The target is bacterial large ribosomal subunit protein uL24.

Target sequence: MHIKRNDQVVVISGDDKGKRGRVLKVFPARQRVIVEGVNFIKRHTRPSQKNQQGGIIEKEAPIHVSNVMLISPGHDAPTRVSTKVLEGDDKQSRRRVRYSKKFDEIIPSGE

Starting nanobody binder, numbered sequentially along its chain: EVQLVESGGGLVQAGGSLRLSCVASGISIGDSELAWYRQPPGNERDWVATIFRGMTWYADSVKGRFTVSRDNAKNTLYLQMNSLEPEDTATYYCWDGDYDIWGQGTLVTVSS

Backbone model:
């Protein structure tokens, strides 16, 4: 999965198409992410001593990563990403980075 | 045979306009991510604009002056270039991101 926490993404399909947001949480095993401002669902809160009525709240629910594209920080535009292996002077210097073929750039790690 | 062919380039005075076309053959552009790039003389190829699923994005240097559009019935991508400046002089290429194919380019020269 090439989407990481704190990436900026745009939704490319479904009811939220065109919305942009920061990735709040990733679920690698299910290939899902929570994106700020995207895919709100209603949840019923249970009555409690402080709130005897309960209520309905809205919060972001996970969406599949196939429904988003990463927004390049350098170009402020969407890109697909792949893994590129960078080699140093020896084999111990090899590392894997996220690469945008579209922009010919390395995508930095999110926070 | 899969092919993208650009046209509409030429010589234009600063402040002028041109409309570039990119016609696909051998594939349908369908719902592909489509983009324009340009390569100024002696420089690297730079991204200009993208259109994908009704959304558009532009490089900062062309925002407000260039408009990308598509006509799926004609299997064609367009770039409307207004308020052209000498710095816009380049060979312009179209790109289909789903098939990763490029056109051969069309030269735009903007004279002062």
């Amino acid at each position: 999965m090439h989407i990481k926490r704190n990436d900026q993404v745009v939704v490319i399909s479904g009811d939220d198409k065109g919305k942009r947001g920061r990735v709040l949480k990733v679920f690698p095993a299910r290939q899902r992410v929570i994106v700020e401002g995207v895919n709100f669902i209603k949840r019923h809160t249970r009555p409690s001593q402080k709130n005897q009525q309960g209520g309905i709240i809205e919060k972001e629910a996970p969406i599949h990563v196939s429904n988003v594209m990463l927004i390049s920080p350098g170009h402020d535009a969407p890109t697909r990403v792949s893994t590129k292996v960078l080699e140093g002077d020896d084999k111990q210097s090899r590392r894997r980075v996220r690469y945008s073929k579209k922009f010919d750039e390395i995508i930095p790690s999110g926070e | 045979e899969v092919q993208l062919v650009e046209s509409g380039g030429g010589l234009v005075q600063a402040g002028g306009s041109l409309r570039l076309s990119c016609v696909a053959s051998g594939i349908s552009i369908g719902d592909s991510e489509l983009a324009w790039y340009r390569q100024p003389p002696g420089n690297e190829r730079d991204w200009v604009a993208t259109i994908f699923r009704g959304m558009t994005w532009y490089a900062d240097s062309v925002k407000g002056r260039f408009t990308v559009s598509r006509d799926n019935a004609k299997n064609t991508l367009y770039l409307q270039m207004n308020s052209l400046e000498p710095e816009d002089t380049a060979t312009y290429y179209c790109w289909d991101g789903d098939y990763d194919i490029w056109g051969q380019g069309t030269l735009v020269t903007v004279s002062s």

All structures and binding outcomes here are computational predictions rather than measurements.

## Round 1: E33S and W57F

The binder's E33, in CDR1, forms salt bridges with target R80 and K102, while W57, in CDR2, rests against target V10, A77 and P78. Does the E33S/W57F variant lose or gain predicted affinity relative to the starting baseline?

It loses a great deal of predicted affinity and is dropped. No reliable binding arrangement emerges. Removing a charge and shrinking an aromatic ring could each contribute.

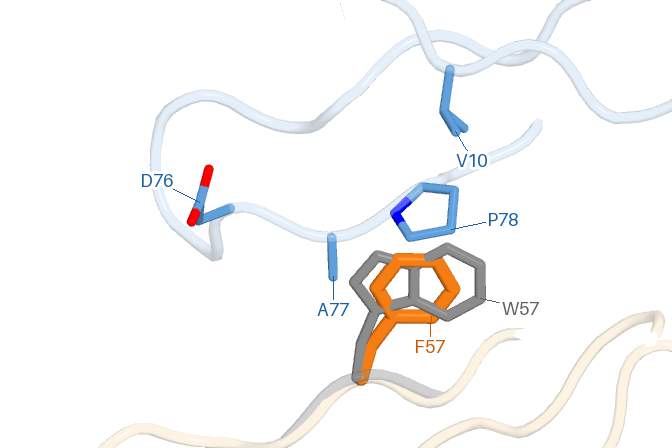
W57F, overlaid on the earlier pose, with the old side chain gray, the new one orange and target V10, D76, A77 and P78 blue. In every panel, a dashed line is a polar contact in that particular model; only those that persist from model to model count as bonds in the text.

## Round 2: T50Q

In CDR2, the binder's T50 hydrogen-bonds to target K102. Is the T50Q variant predicted to bind less or more avidly than the baseline?

More avidly, by prediction, so T50Q is carried forward. Q50 keeps that bond, packs against target K102 and adds a hydrogen bond to the backbone of target P78. Its longer reach probably helps in these surroundings.

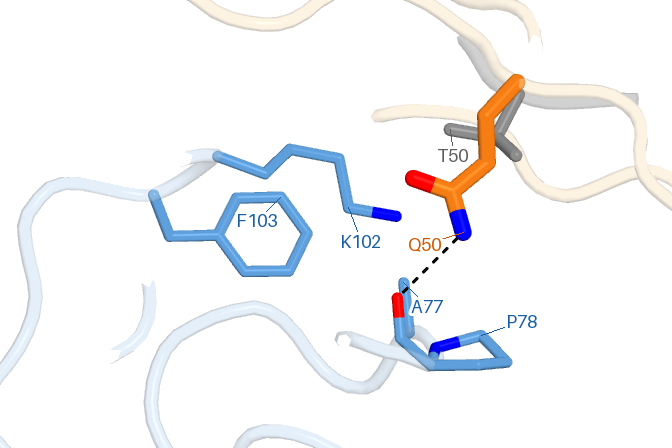
T50Q beside target A77, P78, K102 and F103.

## Round 3: R53W

The binder's R53, in CDR2, hydrogen-bonds to the backbone of target I12, and its own backbone bonds to target K17. How would R53W change the modelled interaction?

It is predicted to weaken it sharply, so the baseline stays. The variant cannot be placed with confidence. A bulky, rigid indole may fit poorly where flexible arginine lay.

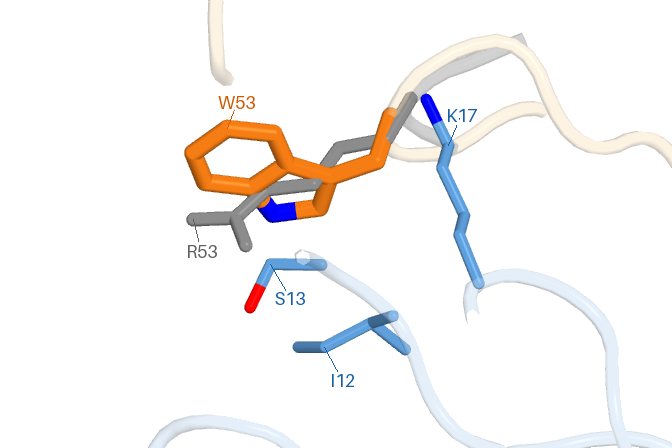
R53W near target I12, S13 and K17.

## Round 4: R53V and D98Q

Binder R53 bonds to target I12 and K17, while D98, in CDR3, forms a salt bridge with target R80. Can the R53V/D98Q variant out-bind the baseline in the prediction?

No, its predicted binding falls short, and neither mutation is kept. V53 touches target I12 and K17 without hydrogen bonds, Q98 has no lasting contact, and binder M55 shifts from target K17 to G18. Lost polar contacts may be responsible, though this round cannot separate the mutations.

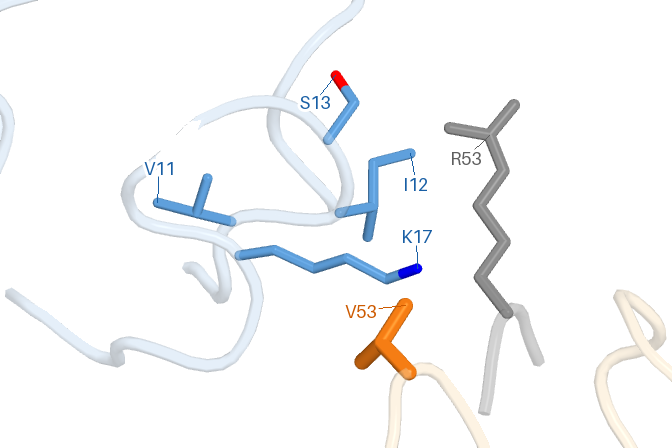
R53V with target V11, I12, S13 and K17.

## Round 5: F52K

The binder's F52, in CDR2, lies against target I12 and M69. What is F52K likely to do to computed binding?

It is expected to diminish it greatly, and is discarded. No dependable pose is found. Lysine plausibly suffers from bringing a charge onto a hydrophobic patch, close to the target's positive R80.

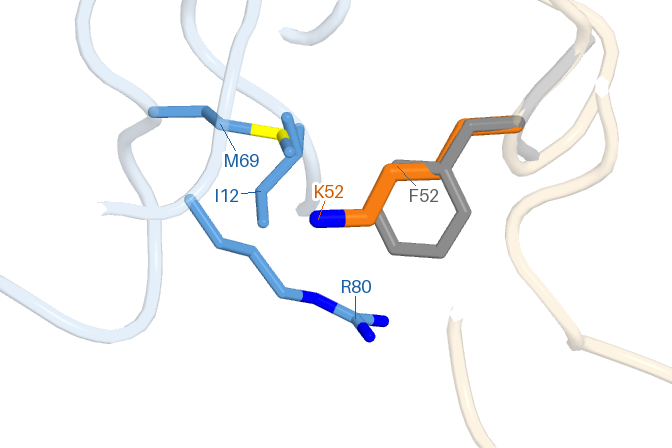
F52K, overlaid on the earlier pose, with target I12, M69 and R80.

## Round 6: R53P

Binder R53 bonds to target I12 through its side chain and to K17 through its backbone. Does R53P leave the modelled target bound more firmly than the baseline does?

No, far less firmly, by prediction, so R53 stays. The complex has no convincing arrangement. Proline lacks hydrogen-bond donors and restricts the backbone, which may distort CDR2.

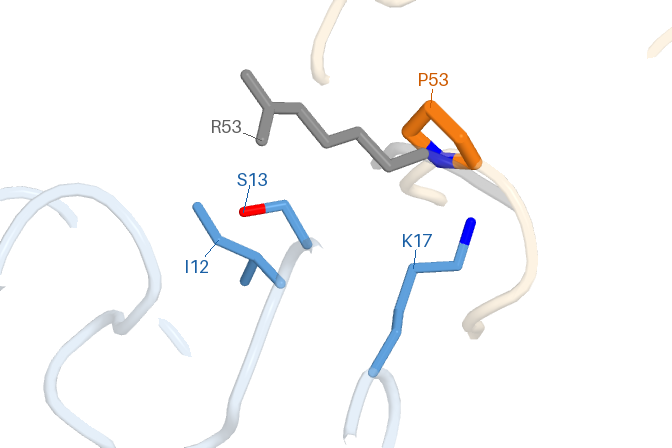
R53P beside target I12, S13 and K17.

## Round 7: Q50E and D98Y

Binder Q50 hydrogen-bonds to target K102 and the P78 backbone, and binder D98 pairs with target R80. Does the Q50E/D98Y variant lose or gain predicted affinity?

It loses predicted affinity, and the baseline stands. E50 forms a salt bridge with target K102 and binder M55 gains contact with target G18, but Y98 finds no stable partner. Charged glutamate cannot donate a hydrogen bond to target P78, which may matter, although either mutation could be responsible.

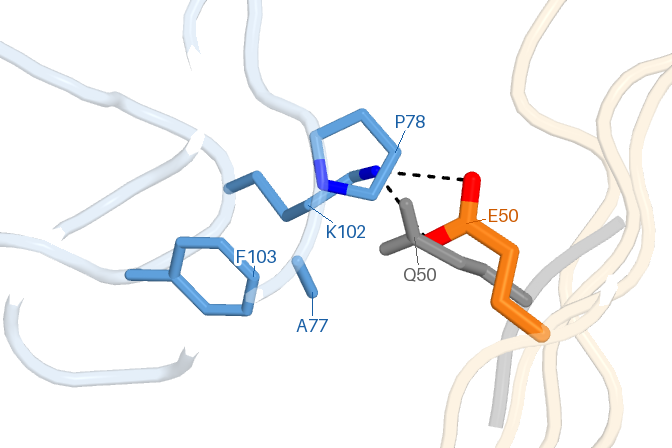
Q50E with target A77, P78, K102 and F103.

## Round 8: D98N

D98N neutralizes the binder side chain that forms a salt bridge with target R80. Should this variant be expected to bind less or more avidly than the baseline?

About equally avidly, as computed, so D98 is retained. N98 makes no persistent contact, and binder F52 loses touch with target I12. This salt bridge seems dispensable, perhaps because binder E33 also pairs with target R80.

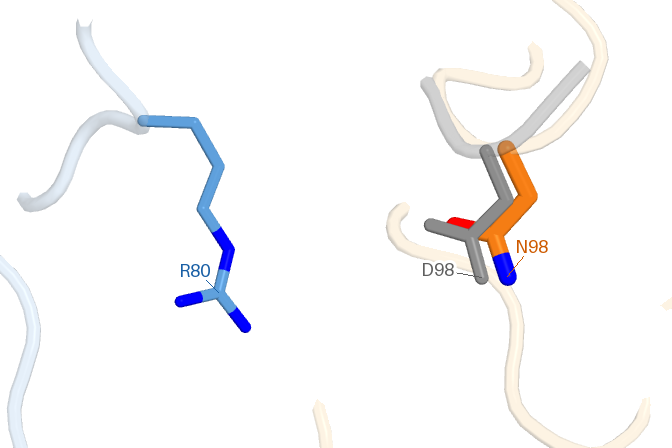
D98N near target R80.

## Round 9: E33V

Binder E33 forms salt bridges with target R80 and K102 and also packs against the latter. How would E33V change the predicted interaction?

It is expected to weaken it, and is not kept. The binder adopts a different pose, with V33 against target I57 and K59. Valine cannot pair with positive charges, so the acid probably helps hold the original orientation.

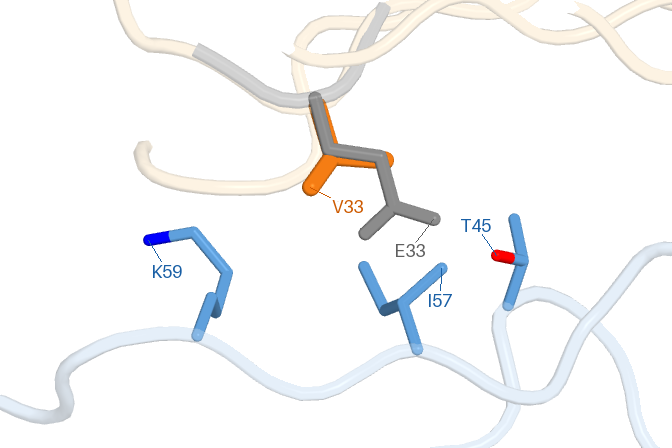
E33V, with the old binder overlaid on the new pose, near target T45, I57 and K59.

## Round 10: F52Y

F52Y adds a hydroxyl to the binder ring that contacts target I12 and M69. Can this variant out-bind the baseline in the model?

No, the prediction is roughly a tie, and the baseline is unchanged. Y52 still touches target M69 and hydrogen-bonds to R80, but loses I12. The new bond may simply offset the lost packing.

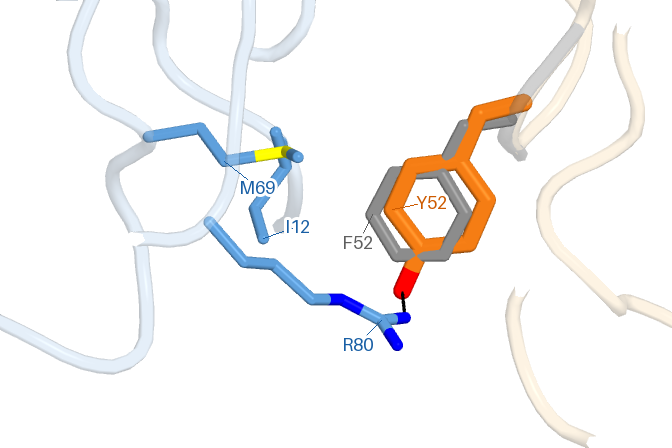
F52Y beside target I12, M69 and R80.

## Round 11: D100Q

In CDR3, the binder's D100 forms a salt bridge with target K101. What is D100Q likely to do to modelled binding?

It is predicted to diminish it, so D100 stays. Q100 makes no sustained contact, and binder Q50 stops packing against target K102. A neutral amide apparently cannot replace this charge pair.

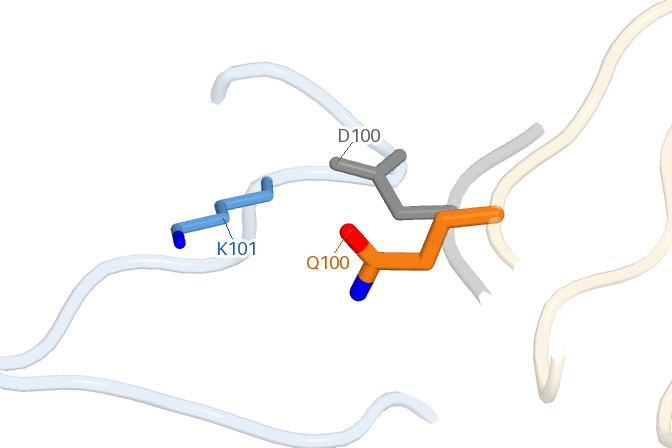
D100Q near target K101.

## Round 12: F52V and G97E

Binder F52 rests on target I12 and M69, while G97, in CDR3, only grazes target R80. Are F52V and G97E together predicted to leave the target bound more firmly than the baseline does?

Yes, more firmly in the prediction, and both join the baseline. V52 touches target M69, while E97 lies against target R80 and forms a salt bridge with K102. Binder E33 loses its bridge to target K102, and binder R53 its bond to the target I12 backbone. An extra acid among basic residues is a plausible benefit, but neither mutation is tested alone here.

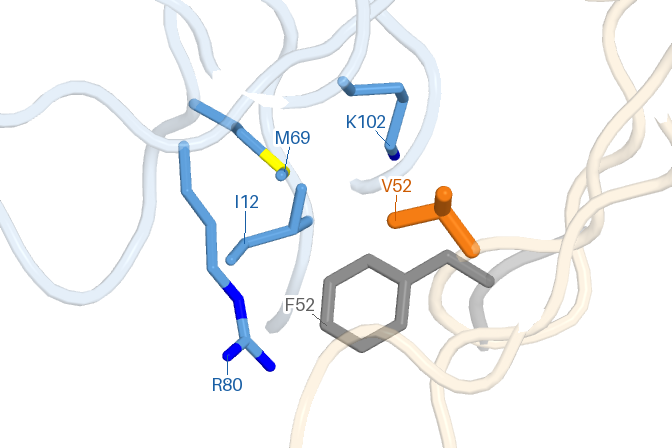
F52V with target I12, M69, R80 and K102.

## Round 13: Q50T

Binder Q50 bonds to the target's P78 backbone and both bonds to and packs against K102. Q50T restores the starting residue. Does this variant lose or gain predicted affinity relative to the baseline?

It gains predicted affinity and becomes the baseline. T50 packs against target P78 and hydrogen-bonds to K102. Binder Y37 gains packing with target K102, binder V52 reaches target I12, and binder E97 bonds to the backbone of target R80, although binder D98 loses its salt bridge. With V52 and E97 present, the shorter threonine may let neighboring residues settle closer, reversing the preference seen in round 2.

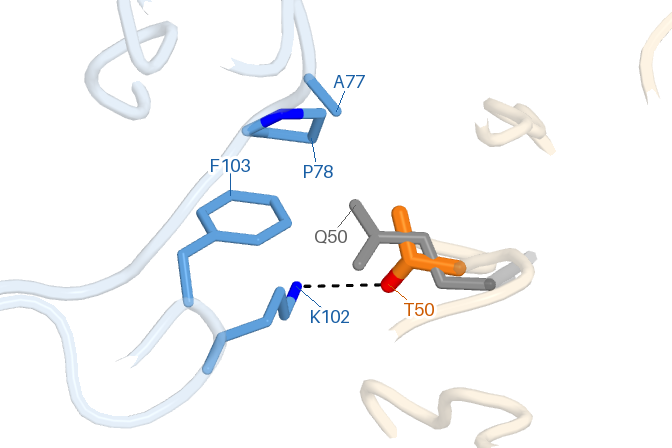
Q50T beside target A77, P78, K102 and F103.

## Round 14: T50P and R53V

Binder T50 contacts target P78 and K102, while binder R53 now rests on target I12 and keeps its backbone bond to K17. Is the T50P/R53V variant predicted to bind less or more avidly?

Far less avidly, as modelled, and both mutations are dropped. No trustworthy pose emerges. Proline removes a hydrogen-bonding hydroxyl and may strain the backbone, but R53V could share the blame.

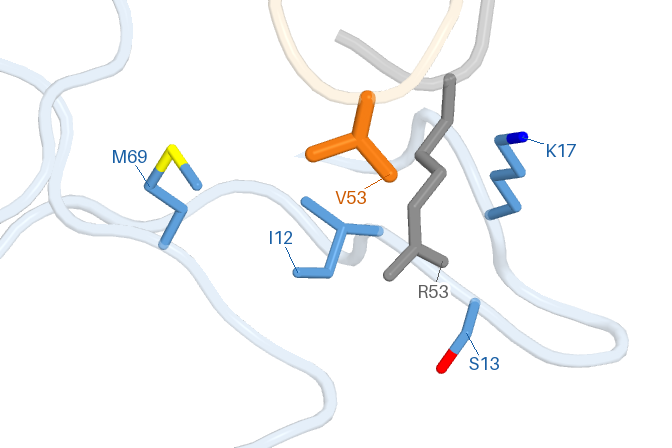
R53V with target I12, S13, K17 and M69.

## Round 15: E33L and E97R

Binder E33 touches target M69 and pairs with R80. Binder E97 contacts target R80, including its backbone, and pairs with K102. How would E33L with E97R change the computed interaction?

The pair is predicted to weaken it severely, so the baseline holds. The binder's placement becomes uncertain. Removing two acids and adding a positive charge probably makes a poor match for this basic patch.

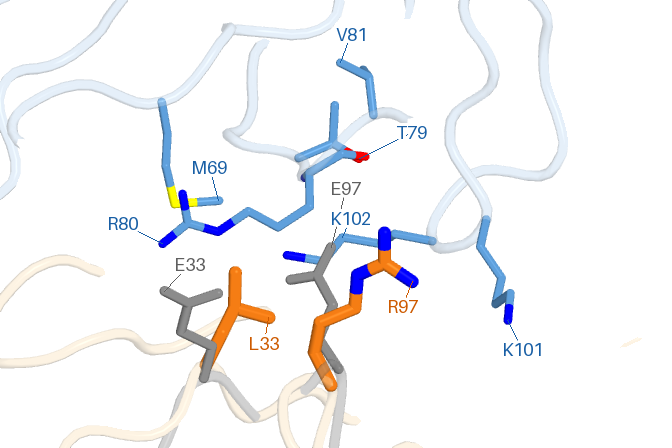
E97R and E33L, overlaid on the earlier pose, with target M69, T79, R80, V81, K101 and K102.

## Round 16: E97Q

E97Q keeps the shape but removes the charge of the binder residue that bonds to the target's R80 backbone and pairs with K102. Can this variant out-bind the baseline in the prediction?

No, its computed binding falls short, so E97 stays. Q97 keeps only its packing against target R80, and binder V52 loses target I12. Binder E33 and D98 regain salt bridges to target K102 and R80, respectively, without making up the difference. This suggests that the charge at position 97 itself matters.

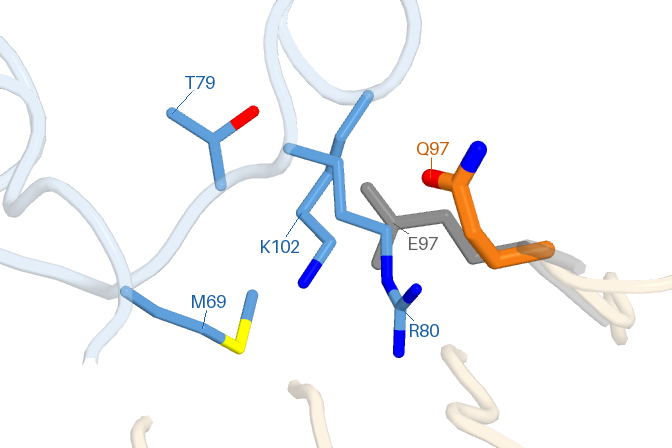
E97Q near target M69, T79, R80 and K102.

## Round 17: W57D

The binder's W57 covers target V10, A77 and P78. What is W57D likely to do to predicted binding?

It is expected to diminish it drastically, and is discarded. No reliable complex is obtained. A small, charged aspartate probably cannot replace tryptophan's broad face on these nonpolar residues.

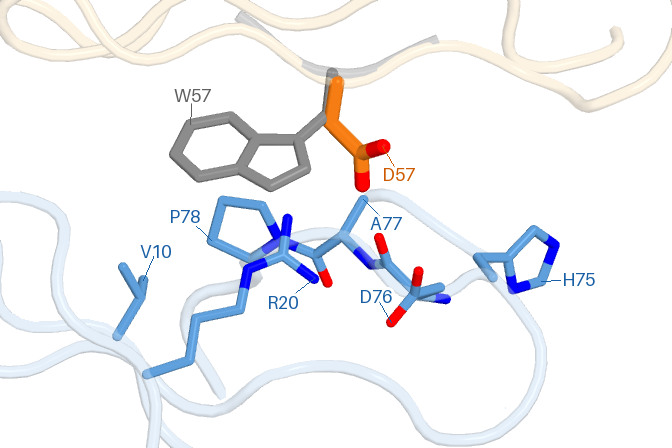
W57D, overlaid on the earlier pose, with target V10, R20, H75, D76, A77 and P78.

## Round 18: Y99R

The binder's Y99, in CDR3, has no consistent contact with the target. Does Y99R leave the modelled target bound more firmly than the baseline does?

No, about as firmly, by prediction, and Y99 is retained. R99 also lacks a regular partner, which probably explains why so different a side chain is tolerated.

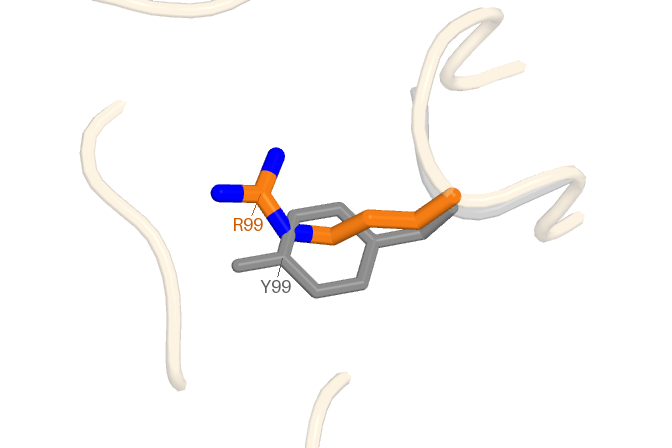
Y99R, with no target residue close enough to draw.

## Round 19: E33D

E33D shortens the binder acid that touches target M69 and pairs with R80. Does this variant lose or gain predicted affinity?

Neither: predicted affinity is about the same, and the baseline stays. D33 keeps the salt bridge to target R80 but loses M69, while binder D98 regains its bridge to target R80. Charge seems to matter more than length here.

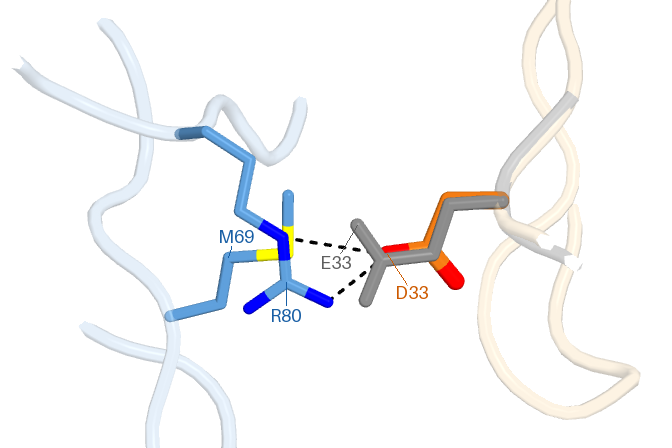
E33D beside target M69 and R80.

## What this target wants

The best design is the baseline from round 13. It differs from the start only by F52V and G97E, has a confidently modelled interface, and is predicted to bind far better.

Final sequence: EVQLVESGGGLVQAGGSLRLSCVASGISIGDSELAWYRQPPGNERDWVATIVRGMTWYADSVKGRFTVSRDNAKNTLYLQMNSLEPEDTATYYCWDEDYDIWGQGTLVTVSS

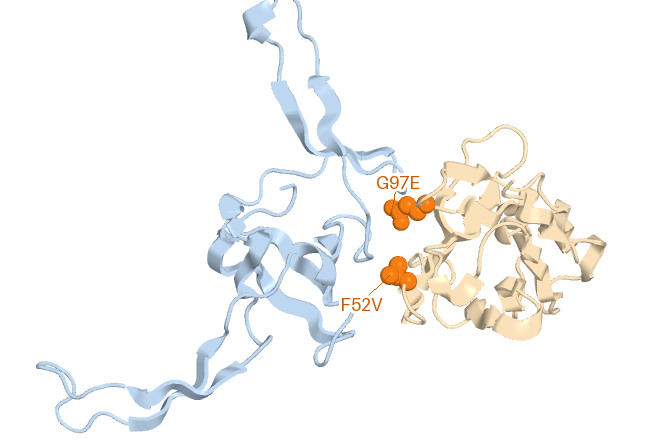
The whole final complex, with the target pale blue, the binder pale orange and the side chains changed by F52V and G97E as orange spheres.

The predictions favor acids facing the target's basic residues: glutamate or aspartate at binder position 33 for target R80, glutamate at 97 for target K102, and aspartate at 100 for target K101. Placement matters, since neutralizing binder D98 or replacing Y99 with arginine changes little where tested.

They also favor nonpolar cover for the target's hydrophobic patches. Binder W57 suits target V10, A77 and P78. Binder position 52, by target I12 and M69, accepts phenylalanine, tyrosine or, alongside E97, valine. With V52 and E97 present, threonine is preferred to glutamine at 50, so an earlier gain is worth retesting when its surroundings change. Arginine remains the best residue tried at 53. Binder Y37, W47 and W95 add contacts around target K101, K102 and F103, but their importance is untested.

The predictions argue against removing the binder's acids at 33, 97 or 100, putting lysine at 52 or aspartate at 57, and placing tryptophan or proline at 53. R53V and T50P also look unfavorable, though each is tested only alongside another mutation.